A tryptophan on a beta strand is the most distinctive residue of this site on a DUF2584 domain-containing protein from Fictibacillus. The binder is an 84-residue minibinder. All structures and binding outcomes here are computed, not measured.

Target: MNMPFTMHTCILTNGSEKRIEGNTFKLEIEGYHLYVLNNLQTVQKTEKSQPAGKAKVTEITWRENKTQITYELVDLHNVN

Starting binder: SKIIYEITFKELDDDTILVSLYEYEVDDDGEEKEVDSYQEKFDKGELLFIKGVVEYDEDDKEEINYYTIELGDKILELKFDYEN

Computed backbone of the complex, before any changes:
Amino acid sequence: MNMPFTMHTCILTNGSEKRIEGNTFKLEIEGYHLYVLNNLQTVQKTEKSQPAGKAKVTEITWRENKTQITYELVDLHNVN
Amino acid sequence: SKIIYEITFKELDDDTILVSLYEYEVDDDGEEKEVDSYQEKFDKGELLFIKGVVEYDEDDKEEINYYTIELGDKILELKFDYEN
């Protein structure tokens, strides 16, 4: 492997996520990052923050040394 | 003019990922025009390997940097314009 990619198991938003519609969000990250598509992952603001929920990444775009992900927030903990 | 590459990985269904490569030409005003595109579907069970390549261009006396994507036995040569 000539260039490492980091595979993430958690979505760290740092407050930069943008809601597109309903529970669908977009996040832009510097550099090239890899996420497992359609697999439940924890969403949180920082590494030390409490998890805000779980989400599935549905789309990844690489362009100009940036990564955009689209994810759908899944609220598995709000079932009372 | 400048050439920009964009690659998108999109889930189509439980077993299939659509990989899309777009090539844009950027004019002096910063306007982008799509000049080529390529799409192919892959099974999620296929391994995706991304590898950076540095080549030396003898004619221009400069390094050329790009990424290749390996999906099973297929190799897609993708050139990203990046500053380094």
């Amino acid at each position: 492997m000539n260039m490492p990619f980091t595979m993430h198991t958690c979505i760290l938003t740092n407050g930069s996520e943008k809601r597109i519609e309903g529970n669908t969000f977009k996040l832009e990250i510097e550099g090239y990052h890899l996420y497992v598509l359609n697999n439940l992952q924890t969403v949180q603001k920082t590494e030390k923050s409490q998890p805000a929920g779980k989400a599935k990444v549905t789309e990844i775009t690489w362009r100009e040394n940036k990564t955009q992900i689209t994810y759908e927030l899944v609220d598995l903990h709000n079932v009372n | 003019s400048k050439i920009i590459y964009e690659i998108t990985f999109k889930e189509l269904d439980d077993d299939t990922i659509l990989v899309s490569l777009y090539e844009y030409e950027v004019d002096d005003d910063g306007e982008e025009k799509e000049v080529d595109s390529y799409q192919e579907k892959f099974d999620k069970g296929e391994l995706l390997f991304i590898k950076g390549v540095v080549e030396y261009d003898e004619d221009d006396k400069e390094e050329i940097n790009y990424y290749t994507i390996e999906l099973g036995d297929k190799i897609l040569e993708l050139k990203f314009d990046y500053e380094n």

The binder's first strand pairs with target residues T58 to W62, and its fourth and fifth strands reach the target's N-terminal region. Residues are the binder's unless identified as the target's.

The first mutant is I7V/E11Q/I50V. I7 touches target W62, E11 hydrogen-bonds to target N38, and I50 contacts target F5 and W62. Predicted association improves, and this becomes the current lead. V7 keeps its contacts, Q11 trades that hydrogen bond for packing on target T58, and V50 lies against target F5 and L34. Smaller side chains may fit better, but no change is isolated.

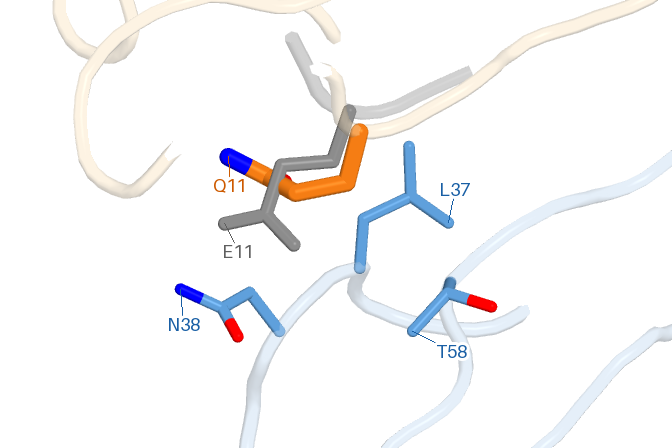
E11Q near target L37, N38 and T58, with the old side chain gray, the new one orange and target residues blue. These views use one predicted model apiece and draw its polar contacts as dashes; the discussion ignores those that don't recur across predictions.

F9L/K51E/G52K alters F9, which lies on target I60 and W62, and two residues without stable contacts. The predicted call is unchanged binding. L9 keeps the backbone bond to target I60 and the packing on W62, so the ring appears dispensable. E51 stays free, and K52 grazes target N2.

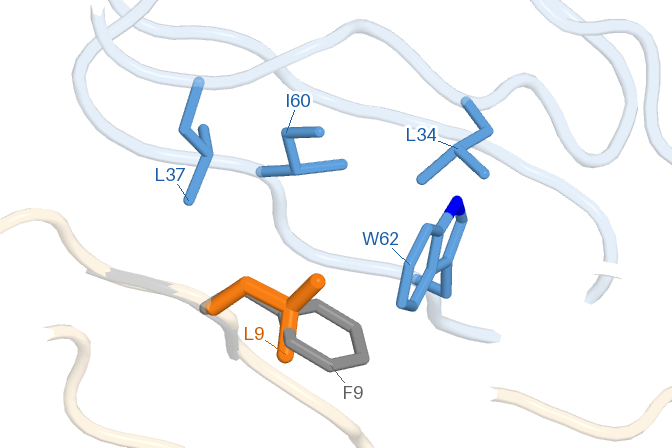
F9L with target L34, L37, I60 and W62.

F9L/K51E/F80I repeats two of those changes and replaces F80, which rests on target Y32. The modelled grip stays as it was. L9 and E51 behave as before, and I80 loses the contact at no evident cost.

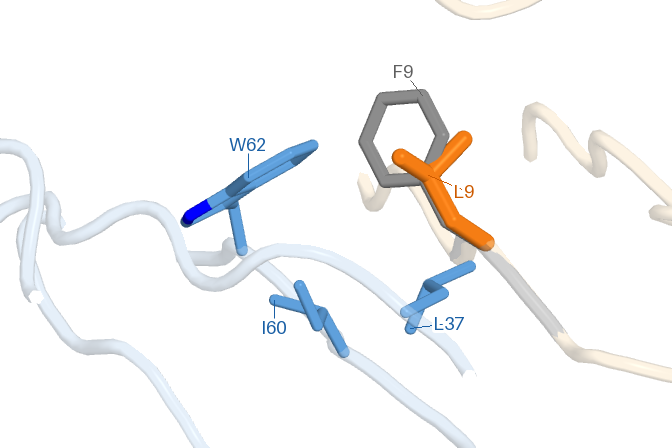
F9L with target L37, I60 and W62.

V50M/G52Y/N65W changes V50, on target F5 and L34, the unengaged G52, and N65, on target M3. Computed binding is on par with the current lead. M50 reaches target F5 and W62 and Y52 meets M3, while W65 disengages and Y67 leaves target F5. Gains and losses may cancel.

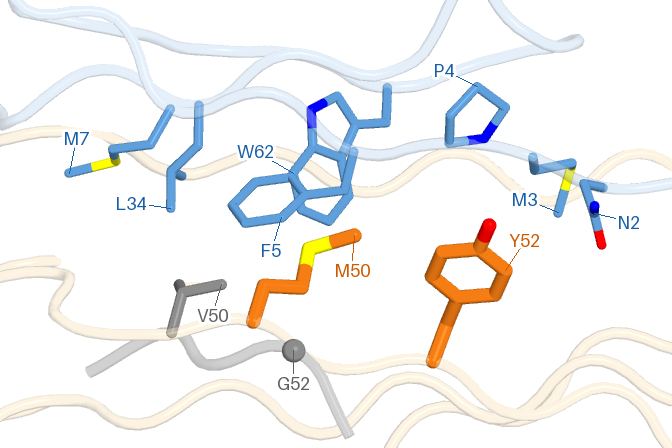
V50M/G52Y with target M3, F5, L34 and W62.

In Q11I/L48M/V54E, the original Q11 contacts target N38 and T58, L48 brushes target Y35, and V54 skims target M1 and M3. Predicted affinity is unchanged. The binder shifts, M48 meets target V36 and E54 is free. I11 preserves the contacts of Q11, suggesting they need no polar side chain.

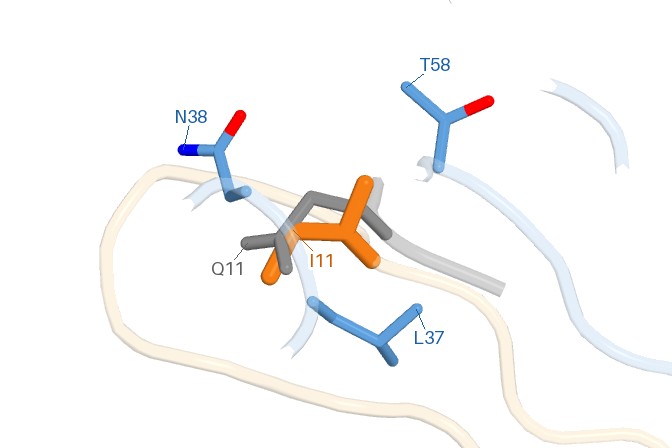
Q11I with target L37, N38 and T58.

Y24W/G52L/F80E replaces Y24, marginally touching target R63, along with G52 and F80, the latter on target Y32. The model gives steady binding. W24 remains peripheral and E80 disengages. L52 contacts target M3 as Y67 releases it, perhaps an even exchange.

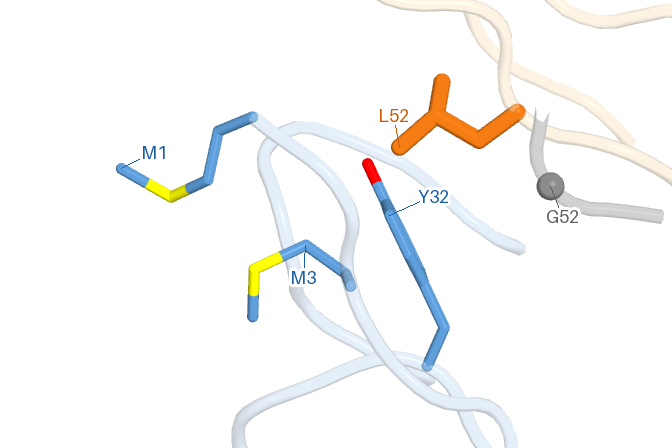
G52L with target M1, M3 and Y32, the old binder overlaid on the new pose.

With D43L/G52K, at two positions lacking stable contacts, predicted association seems to hold. Neither new side chain engages the target, which may explain why, although the binder moves and Y67 leaves target M3.

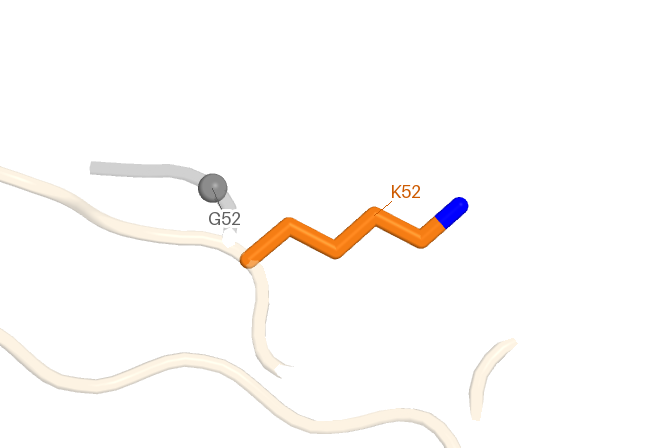
G52K, with the old binder overlaid on the new pose and no target residue close enough to draw.

F9L/Y67I changes F9, on target I60 and W62, and Y67, on target M3 and F5. The prediction is enhanced binding, making this the current lead. L9 keeps target W62, and I67 packs against target F5 and W62. V50 gains a backbone hydrogen bond to target F5, L47 reaches target L37, and D14 bonds to target N38. Because F9L appeared in neutral mutants, Y67I is the likelier contributor, possibly by letting the fourth strand settle closer.

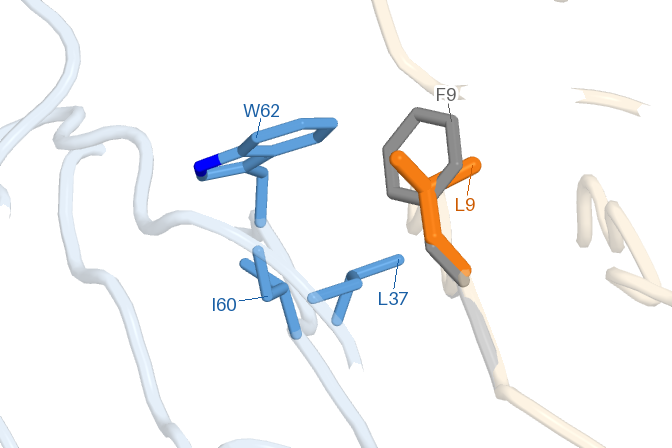
F9L with target L37, I60 and W62.

E6Q/K10G/F80I alters E6, salt-bridged to target R63, K10, on target E59, and F80, now on target Y32 and W62. The predicted grip loosens. Q6 retains a hydrogen bond without the charge pairing, G10 makes only glancing contact, and I80 exchanges target W62 for M3. Any of these could contribute, as could glycine's poor strand propensity.

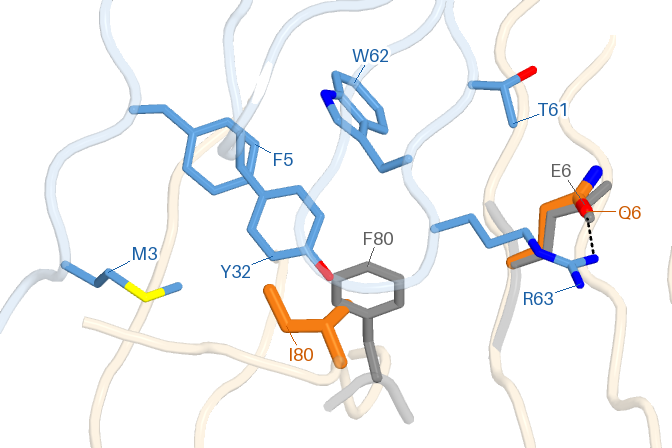
E6Q/F80I with target M3, Y32, T61, W62 and R63.

Y5K/E32S/K51G replaces Y5, at the fringe of target W62 and R63, E32, paired with target R63 but near the like-charged E64, and K51, now on target N2 and P4. Modelled binding is weaker than the current lead's. K5 stays marginal, S32 disengages and G51 only brushes target L34, while L47 loses its packing. Relieving the repulsion apparently does not offset these losses.

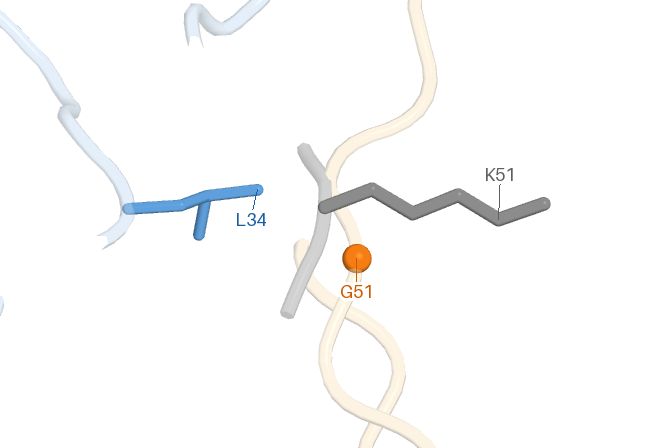
K51G with target L34, the old binder overlaid on the new pose.

In E32F/L47F/V50I, E32 starts paired with target R63, L47 against target L34 and L37, and V50 against target F5, L34 and W62. Predicted affinity falls. F32 touches the arginine without a salt bridge, F47 disengages, and I50 loses both packing and backbone bonding to target F5. The larger side chains may fit poorly once the fourth strand is paired.

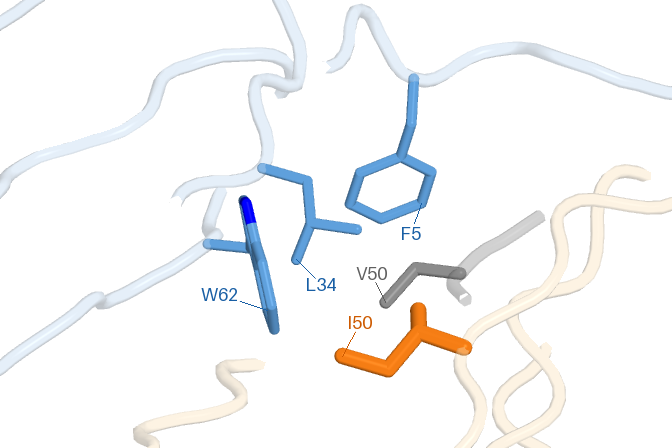
V50I with target F5, L34 and W62.

K10T/Y24E/V50L changes K10, on target E59, Y24, just reaching target R63, and V50, bonded to target F5. The model gives much looser binding. T10 hydrogen-bonds to target E59 and E24 forms a salt bridge with target R63, but L50 loses target F5 and L47 comes away. Disturbed fourth-strand pairing plausibly outweighs the polar gains.

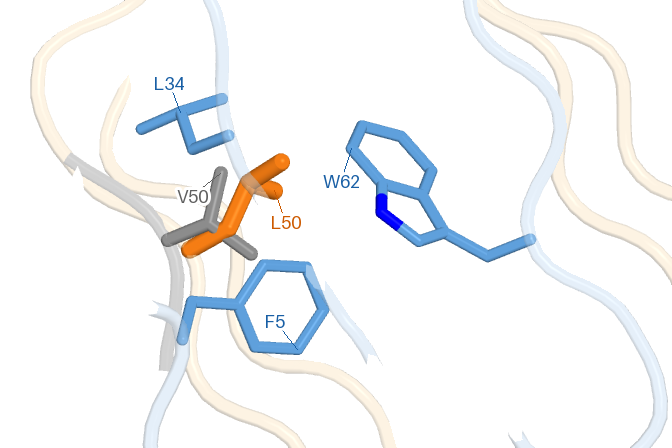
V50L with target F5, L34 and W62.

I4V/F80I/E83N involves I4, on target R63 and E64, F80, on target Y32 and W62, and the free E83. Predicted association deteriorates. V4 keeps its contacts and N83 grazes target E64 and N65, but I80 loses target W62 and V50 its backbone bond. The ring at 80, dispensable earlier, may matter now that it reaches the tryptophan.

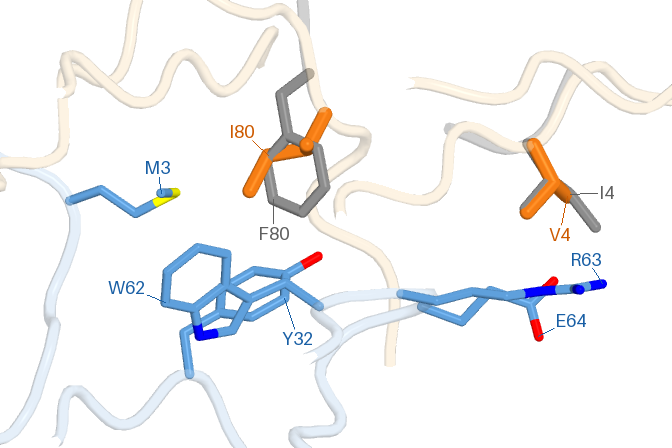
I4V/F80I with target M3, Y32, W62, R63 and E64.

G52K/V53I changes G52, now backbone-bonded to target M3, and V53, skimming target M1 and N2. The computed call is reduced binding. K52 keeps the bond and packs on target M3 and F5, while I53 stays marginal. The cause may lie nearby, where L47 loses its packing and V50 its backbone bond.

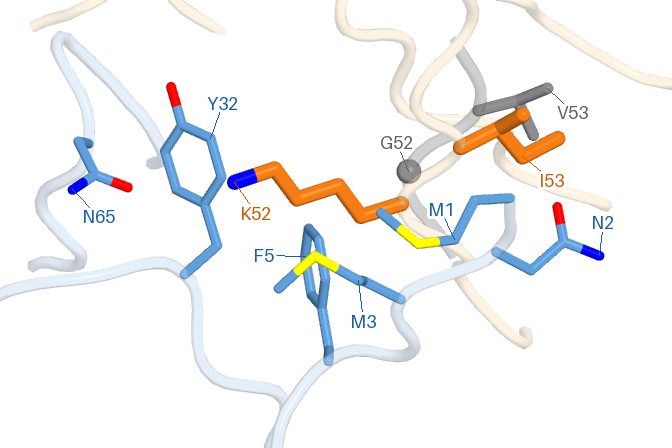
G52K/V53I with target M1, N2, M3 and F5.

Y5M/L9M/Y24W replaces the peripheral Y5 and Y24, both near target R63, and L9, on target W62. The modelled grip slackens. The new residues make much the same contacts, which do not explain the result, although V50 loses target W62 and its bond to target F5.

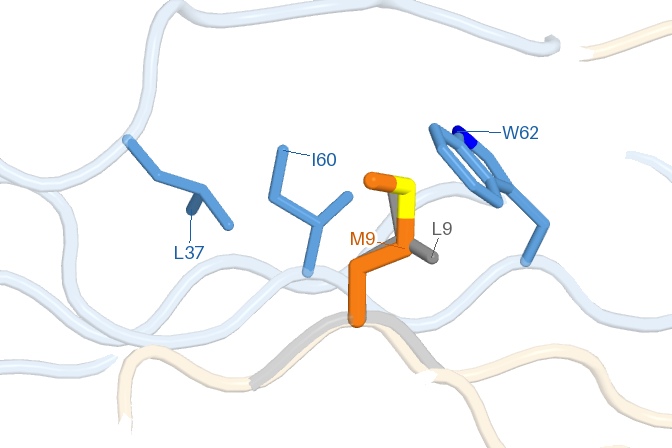
L9M with target L37, I60 and W62.

I4V/K51E/G52K changes I4, on target R63 and E64, K51, on target N2 and P4, and G52, bonded to target M3. Predicted binding is stronger, and this becomes the current lead. V4 keeps its contacts, E51 adds a hydrogen bond to target N2, and K52 packs on target M3. Elsewhere, K2 pairs with target E64 and D81 bonds to target Y32. K51E and G52K appeared together in a neutral mutant, so any benefit from them probably requires the fourth strand to be paired already.

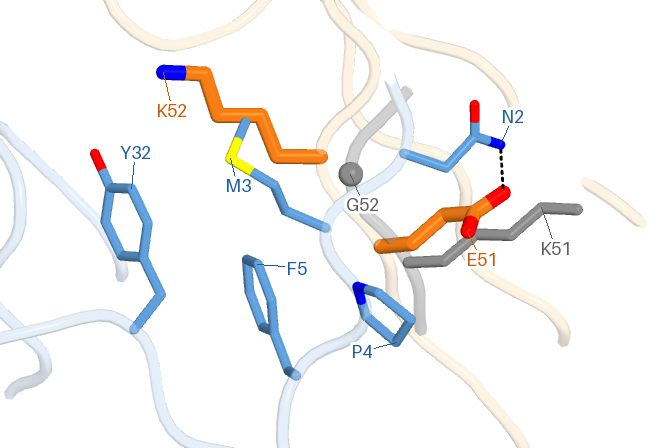
K51E/G52K with target N2, M3, P4 and F5.

Y5F/L47A alters Y5, lightly touching target W62 and R63, and L47, on target L34 and L37. Predicted affinity drops sharply. F5 of the binder remains marginal, whereas A47 disengages, V50 loses its backbone bond, and F49 and K52 lose packing on target P4 and M3. The leucine probably anchors the fourth strand, though its change is not isolated.

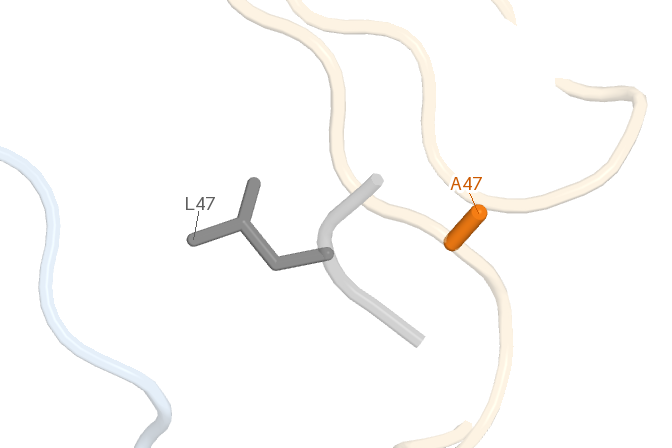
L47A, with the old binder overlaid on the new pose and no target residue close enough to draw.

The best design carries I4V/I7V/F9L/E11Q/I50V/K51E/G52K/Y67I. It is predicted to bind far better than the start, with a confidently modelled interface.

Final binder: SKIVYEVTLKQLDDDTILVSLYEYEVDDDGEEKEVDSYQEKFDKGELLFVEKVVEYDEDDKEEINYITIELGDKILELKFDYEN

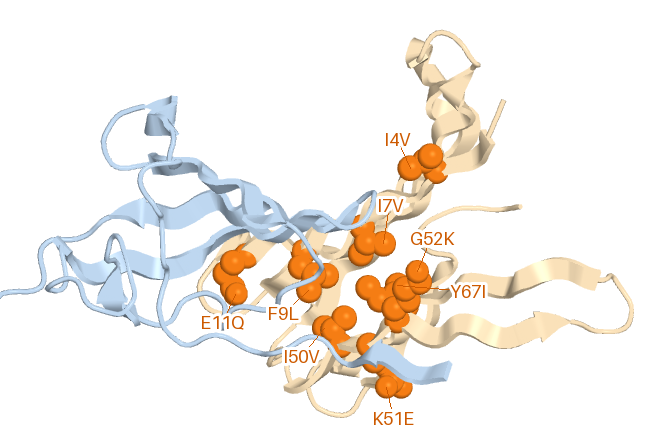
The final complex, with the target pale blue, the binder pale orange and side chains differing from the start as orange spheres.

The predictions favor strand pairing along two target segments: binder positions 7, 9 and 11 with target W62, I60 and T58, and positions 50, 52 and 54 with target F5, M3 and M1. Around target W62, they favor aliphatic side chains at 7, 9 and 67, a compact valine at 50 and phenylalanine at 80, with leucine at 47 covering target L34 and L37. At the edges, they favor glutamates at 6 and 32 facing target R63, glutamate at 51 beside target N2, and a long side chain such as lysine at 52 over target M3.

Once both segments are paired, the predictions argue against enlarging V50, replacing L47 or F80, removing the charges facing target R63, or putting glycine at 10 or 51. These preferences are inferred from combined changes. The most frequent warning sign is loss of the L47 packing or of the backbone bond between V50 and target F5.